# Nanobody design against a poly [ADP-ribose] polymerase

The target is poly [ADP-ribose] polymerase from Clupeocephala.

Target sequence: YQTEYCLGNTAARCSRYLKSYIMYHGTTLQNAIRIMNEGFSPSYDGMLGPGVYVTRSFEKASHYPVNSNGERLAVLKLVVRVGRVKRINYQDHPLQKTWYRYGYDTAWVPPNCGMVNSGLEENCVYDPRRITVLDVIPNNRFW

Starting nanobody: EVQLVESGGGVVQPGGSLRLSCVASRIGFRIDTAAWYRQTPGNQRDWLATIFESDITMYADSVKGRFTVSRDNAKNTVYLQMNSLRPEDTALYYCRDIRYDYWGQGTLVTVSS

Co-folded model of the target and the binder:
């Protein structure tokens, strides 16, 4: 991870657990508006278990959702307080779906570790309150 | 450390208008996504309005149509225009920088006859 800023601390001294990162979430424009008003709803059945799935890759986010039926799409620009991060770098890792029970706030699949066919990173944030929307960006893929 | 500074509060009659301003204390700190809140004694802060980096705006139902959030990027200033003020709008008004979670000390608005 690259540190974006340290919440409540000087830039010279940043706790790993206070780090925030710019991340992205691709969705429909209608769902983006709902998220801005109501907050994120966690997934319960994802590869990394329950949470909100986000990425530091704008490009990856811009390809989601894969099944939109011609709906207008958007990418949400986020600040994410990642907290304590668990690296999950192989399939069937013992904590792959249980990391949040062991004091971790975010699970991270590194790029090109063999878990994701695209080779692009993935993050799962257990508590949606760690995620704040900074902007909404129209996604040109279907505009 | 960055401190946000609200100004423009005061006493106004019902039906009147006020414009609040919010600036950063540190030269070079840019306010991008910002929100306004208000607080009455004994209560938690209530969210009122947000302006995003793209200038998209959102409002709480209680102020929609009466309050307008805006910004002047050249002055690095965020505004809250409050129209059709009511006695229940009496509160301490806060500006919040969303990205870094900085707050101001608040500016008092009193709406009374």
């Amino acid at each position: 991870y690259q540190t974006e800023y340290c919440l409540g601390n000087t830039a010279a001294r940043c706790s790993r657990y206070l780090k925030s990162y710019i991340m992205y979430h691709g969705t429909t424009l209608q769902n983006a508006i709902r998220i801005m008003n109501e907050g994120f709803s966690p997934s319960y059945d994802g590869m990394l278990g329950p949470g909100v799935y986000v990425t530091r890759s704008f490009e990856k986010a811009s390809h989601y959702p894969v099944n939109s039926n011609g709906e207008r799409l958007a990418v949400l620009k986020l600040v994410v307080r990642v907290g304590r991060v668990k690296r999950i770098n192989y399939q069937d890792h013992p904590l792959q779906k249980t990391w949040y029970r062991y004091g971790y706030d975010t699970a991270w699949v590194p790029p090109n570790c063999g878990m994701v066919n695209s080779g692009l990173e993935e993050n799962c944030v257990y508590d949606p309150r760690r995620i704040t929307v900074l902007d909404v960006i129209p996604n040109n893929r279907f505009w | 450390e960055v401190q946000l500074v609200e100004s423009g509060g005061g006493v106004v009659q019902p039906g009147g208008s006020l414009r609040l301003s919010c600036v950063a204390s540190r030269i070079g700190f840019r306010i991008d996504t910002a929100a306004w809140y208000r607080q009455t004694p004994g209560n938690q802060r209530d969210w009122l309005a947000t302006i995003f980096e793209s200038d998209i705006t959102m409002y709480a139902d209680s102020v929609k149509g009466r309050f307008t959030v805006s910004r002047d990027n050249a002055k690095n200033t965020v505004y809250l225009q409050m129209n059709s003020l009511r006695p229940e709008d009496t509160a301490l008004y806060y500006c919040r920088d969303i990205r870094y979670d900085y707050w101001g000390q608040g500016t008092l608005v009193t709406v009374s006859s």

All structures and binding effects described here are computed estimates that have not been tested by experiment.

## CDR2 positions 56 and 58

The first variant, I56T, ranks higher than the starting design and becomes the template. The starting nanobody has no reliable placement on the target, whereas this one docks with Thr56 grazing target Asp135 and Val136. Threonine is smaller and more polar than isoleucine, but such light contacts do not explain the gain.

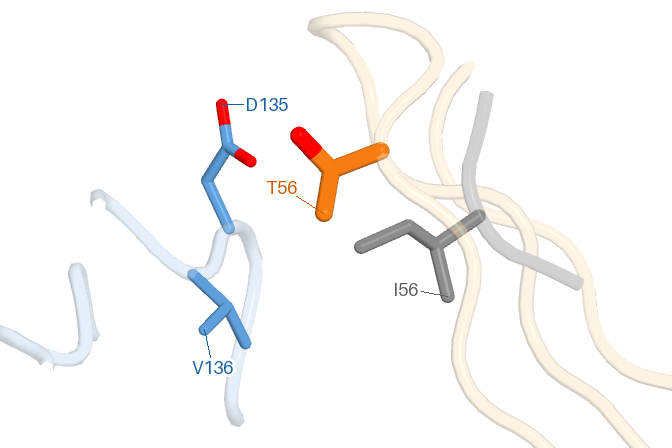
I56T beside target Asp135 and Val136, with the old side chain gray, the new one orange and target residues blue. Throughout, dashed lines are the polar contacts of just the one model drawn; the description keeps to bonds found in a majority of the models.

With M58R, predicted binding is sharply reduced. The template's Met58 rests against target Ala32, Ile33 and Val136, and the variant has no dependable pose. A charged group is probably a poor match for this hydrophobic patch.

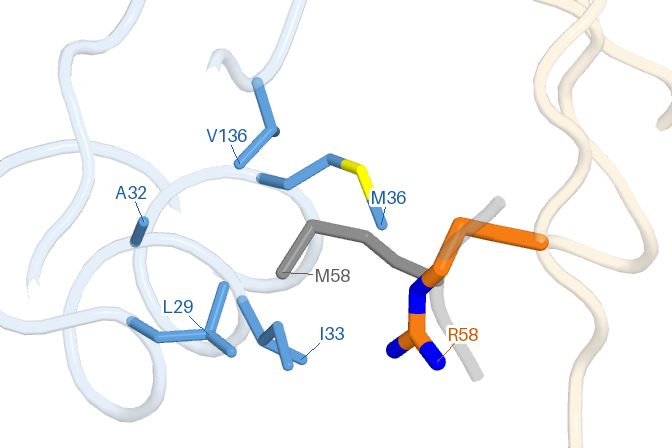
M58R near target Ala32, Ile33 and Val136.

Combining T56I with M58F ranks far lower. The mutations restore the starting isoleucine and replace flexible methionine with a rigid ring beside target Ile33. The model cannot place the variant with confidence, and either change could be responsible.

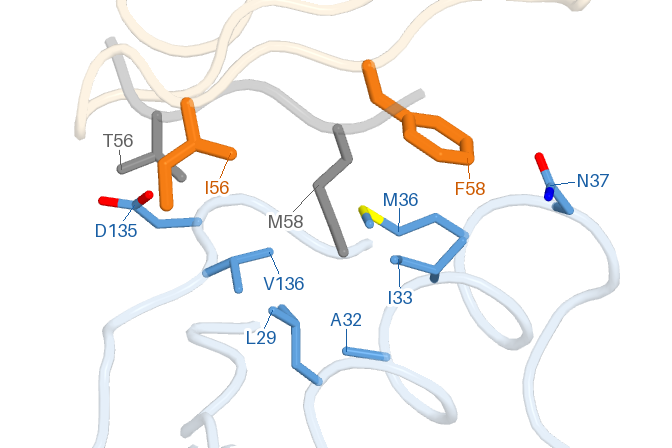
T56I and M58F near target Ile33, Asp135 and Val136.

## The CDR loops along the target strands

I98A in CDR3 greatly improves predicted binding and is carried forward. Ile98 packs against target Thr132, while Ala98 lightly brushes Val79, Thr132, Val133 and Leu134. Elsewhere, binder Met58 loses its contact with target Ala32. A small nonpolar side chain may let the loop settle more comfortably against the strands.

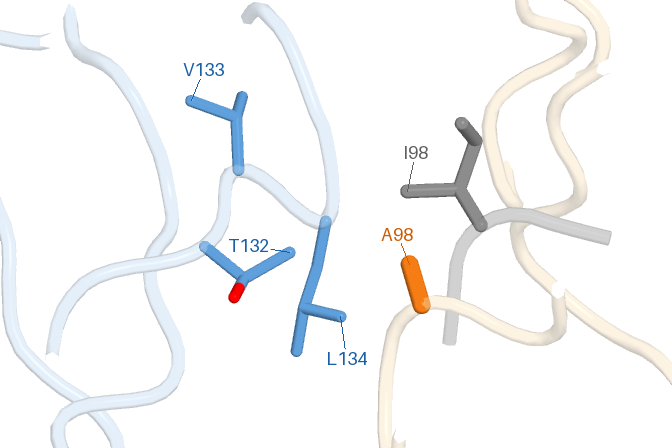
I98A beside target Thr132, Val133 and Leu134.

The pair T33M and E53M ranks far below the new template. Binder Thr33, in CDR1, packs against target Leu134 and hydrogen-bonds to its backbone. Binder Glu53 forms a salt bridge with target Lys77, although it also lies against the like-charged Asp135. Methionine can reproduce neither polar bond, which may be why the pose becomes uncertain, but the two effects cannot be separated.

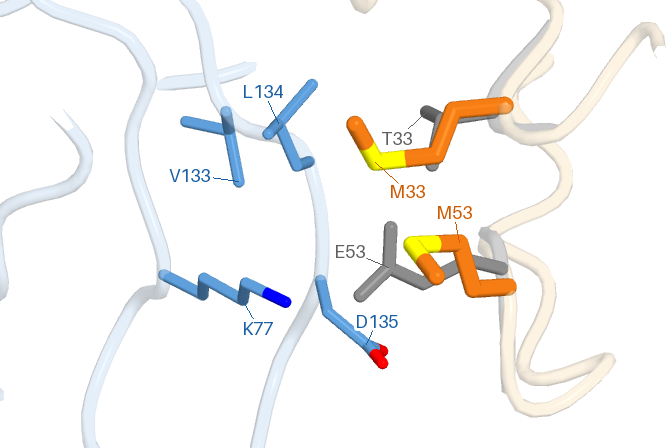
T33M and E53M overlaid on the template's pose, near target Lys77, Leu134 and Asp135.

M58W with A98W strongly reduces predicted binding. In the template, Met58 contacts target Ile33 and Val136, and Ala98 skims the strands. With two tryptophans, no convincing complex emerges, plausibly because at least one site lacks room for the large ring.

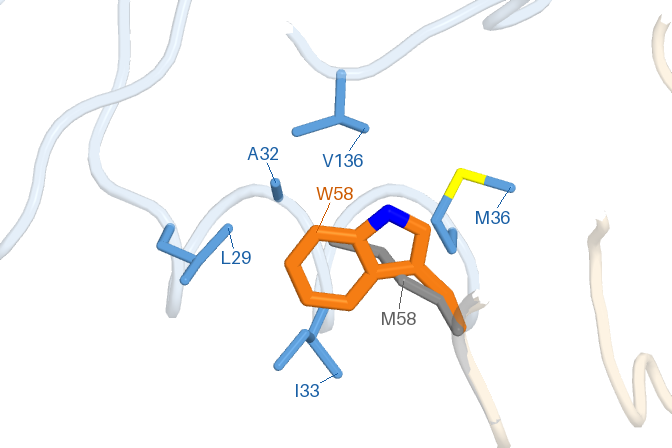
M58W overlaid on the template's pose, near target Ile33, Met36 and Val136.

The R99N variant ranks much lower. Binder Arg99 packs against target Leu134, whereas Asn99 only just reaches Leu134 and Val79. Arginine's long hydrocarbon stem probably covers this nonpolar surface in a way that a short amide cannot.

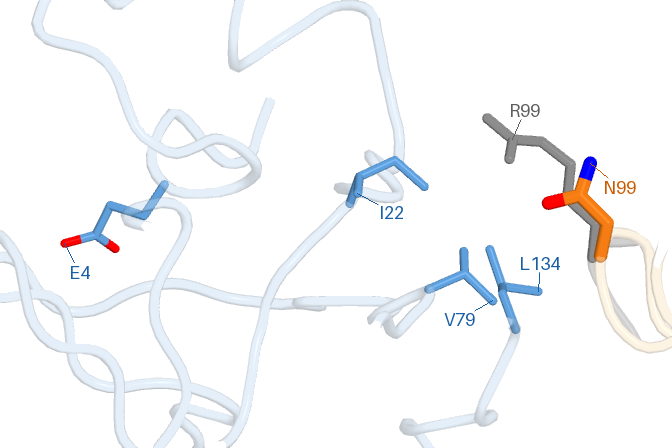
R99N near target Ile22, Val79 and Leu134.

Predicted binding is reduced when T50V and R99W are made together. Val50 keeps the contact that Thr50 has with target Met36, and Trp99 adds target Arg13, Ile22 and Val79 to the existing Leu134 contact. Broader packing is therefore no guarantee of improvement, and the contacts do not reveal which mutation carries the cost.

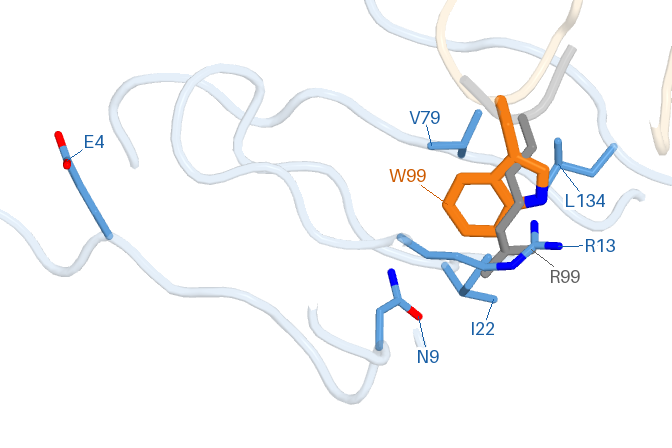
R99W among target Arg13, Ile22, Val79 and Leu134.

## The target helix around Met36

M58R, now made on the template containing Ala98, again ranks far lower. Methionine's packing against target Ile33 and Val136 gives way to an uncertain placement. The same result in two backgrounds supports the inference that arginine does not suit this patch.

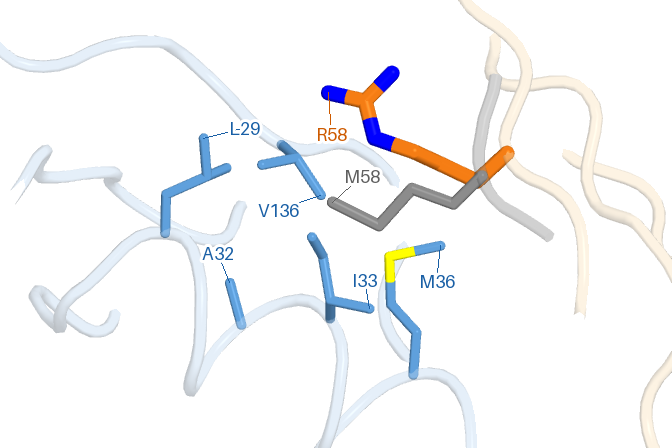
M58R beside target Ile33, Met36 and Val136.

Pairing M58F with A98I greatly reduces predicted binding. The mutations replace the methionine on target Ile33 and Val136 and return bulk to the site near target Thr132, leaving no reliable pose. Because A98I undoes a large gain, this variant says little about phenylalanine itself.

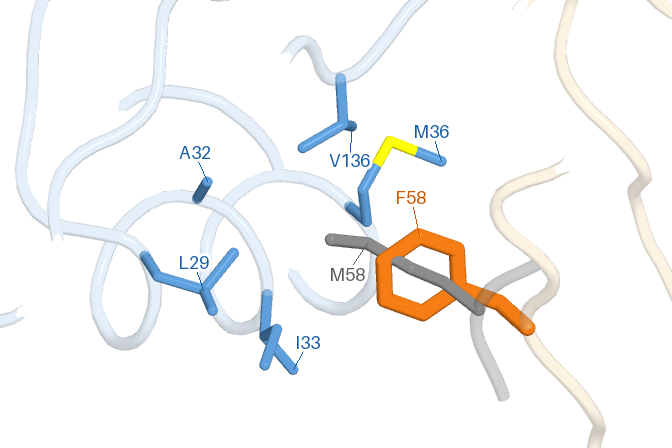
M58F beside target Ile33, Met36 and Val136.

T50Y ranks far below the template. Binder Thr50 sits against target Met36, and with tyrosine the model no longer settles on a docking position. The aromatic ring may be too large for the space beside the helix.

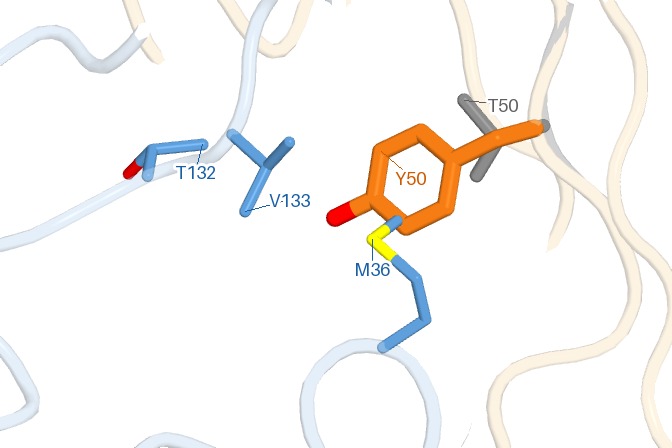
T50Y overlaid on the template's pose, near target Met36, Thr132 and Val133.

Together, D32L and F52Y improve predicted binding, and both enter the template. Binder position 32 has no consistent target contact before or after. Tyr52 retains phenylalanine's packing against target Met36, Val133, Leu134 and Asp135, but not Val136.

The surrounding interface also shifts. Binder Met58 gains target Met36 and Asn37 as binder Trp47 loses both, and binder Thr50 leaves Met36. Binder Arg99 now reaches target Ile22. This rearrangement may underlie the improvement, which cannot be credited to either mutation alone.

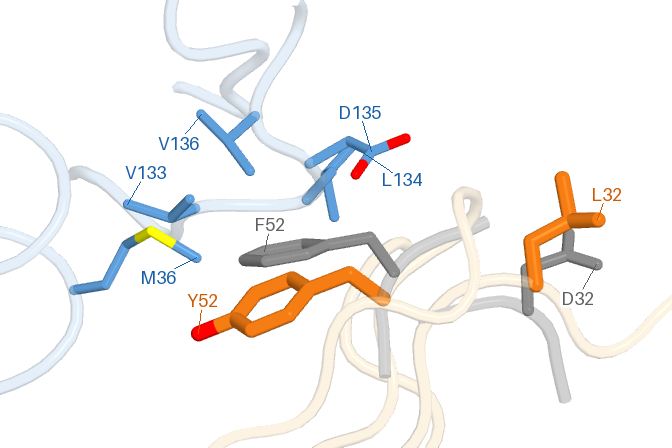
D32L and F52Y, shown with target Met36 and Val133 through Val136.

## The target strand from Thr132 to Val136

S54T sharply reduces predicted binding. Binder Ser54 hydrogen-bonds to target Asp135 through both its backbone and its side chain. Threonine keeps the hydroxyl, yet the variant has no dependable pose, suggesting that the added methyl disturbs a tight bonding geometry.

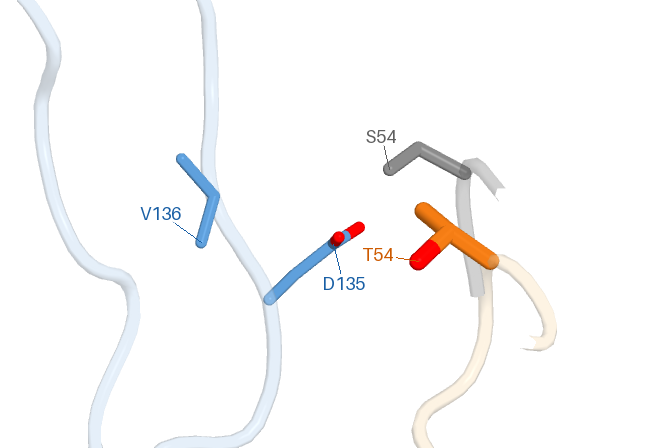
S54T beside target Asp135 and Val136.

A variant carrying Y52W and M58H ranks much lower. Tyr52 spans target Met36 and the strand, while Met58 lies on target Met36 and Asn37. A larger ring at 52 or a more polar residue at 58 could upset this shared packing and account for the uncertain placement.

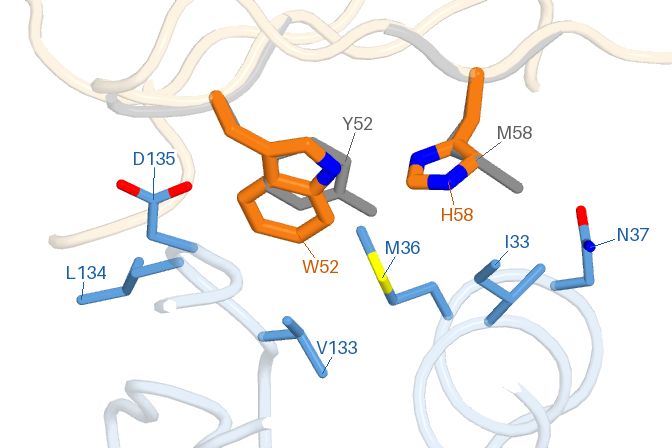
Y52W and M58H overlaid on the template's pose, near target Met36, Asn37 and Leu134.

T56I alone leaves predicted binding essentially unchanged, so the template keeps threonine. Thr56 now packs against target Val136, while Ile56 lightly touches Val136 and Met36. Threonine's earlier advantage appears to depend on the rest of the binder.

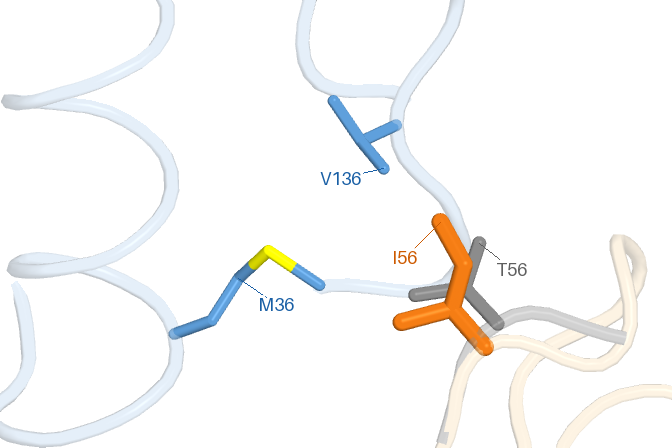
T56I near target Met36 and Val136.

With T56S, the design ranks far lower. Serine retains the hydroxyl but makes only glancing contact with target Val136. Since isoleucine is tolerated in this template, a branched side chain seems to matter more than the hydroxyl, although the contacts alone do not explain the gap between serine and isoleucine.

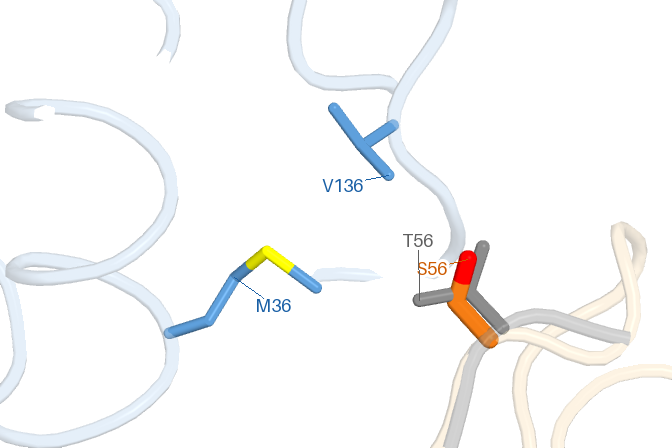
T56S near target Met36 and Val136.

Predicted binding is greatly reduced by Y52S. The mutation removes the ring that lies across target Met36, Val133, Leu134 and Asp135, and no convincing complex remains. Serine is probably too small to bridge helix and strand.

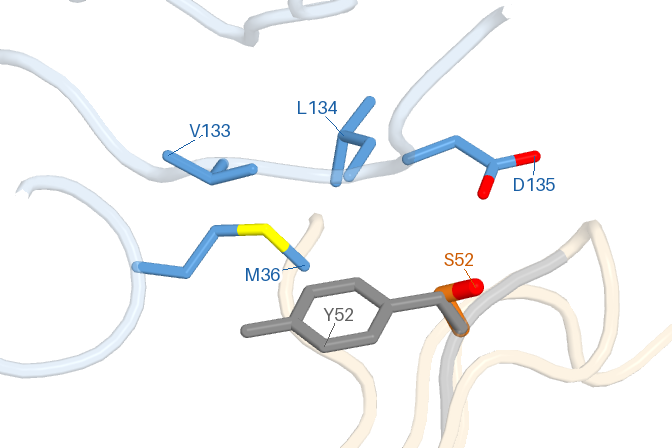
Y52S overlaid on the template's pose, near target Met36, Val133, Leu134 and Asp135.

A98S ranks far lower than the template. Ala98 only grazes target Val79, Thr132 and Leu134, yet adding a hydroxyl leaves the docking unresolved. A polar group may be costly to bury on this largely nonpolar surface.

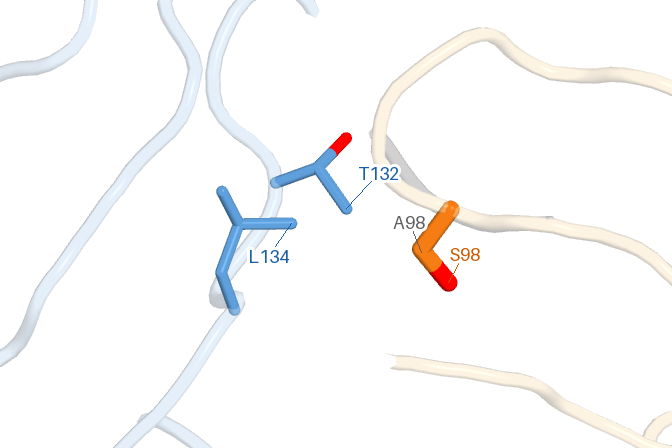
A98S overlaid on the template's pose, near target Thr132 and Leu134.

## The whole interface

The best design carries D32L, F52Y, I56T and I98A. It ranks far higher than the starting nanobody, and its interface is predicted with confidence.

Final sequence: EVQLVESGGGVVQPGGSLRLSCVASRIGFRILTAAWYRQTPGNQRDWLATIYESDTTMYADSVKGRFTVSRDNAKNTVYLQMNSLRPEDTALYYCRDARYDYWGQGTLVTVSS

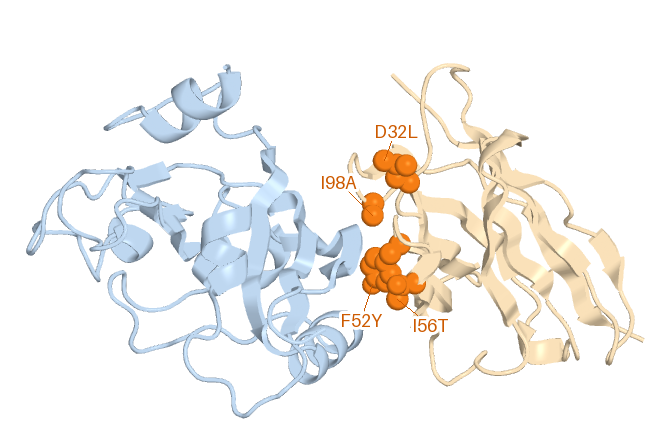
The final complex, with the target pale blue, the binder pale orange and side chains that differ from the start as orange spheres.

The predictions favor a binder that covers the target strand from Thr132 to Val136 and the neighboring helix at Met36 and Asn37. On the binder, the packing comes from an aromatic ring at 52, a branched threonine or isoleucine at 56, a flexible methionine at 58, and the long Arg99 across target Ile22, Val79 and Leu134. Position 98 does best with small, nonpolar alanine.

The modeled polar contacts to preserve join binder Ser54 to target Asp135, binder Thr33 to the backbone of target Leu134, and binder Glu53 to target Lys77. Of these three binder residues, only Ser54 is tested on its own.

The predictions disfavor arginine at 58, tyrosine at 50, short polar replacements at 52, 56 and 99, and even one extra methyl at 54 or hydroxyl at 98. Aromatic rings at 58 and tryptophan at 52, 98 or 99 also warrant caution, though that evidence comes only from paired mutations.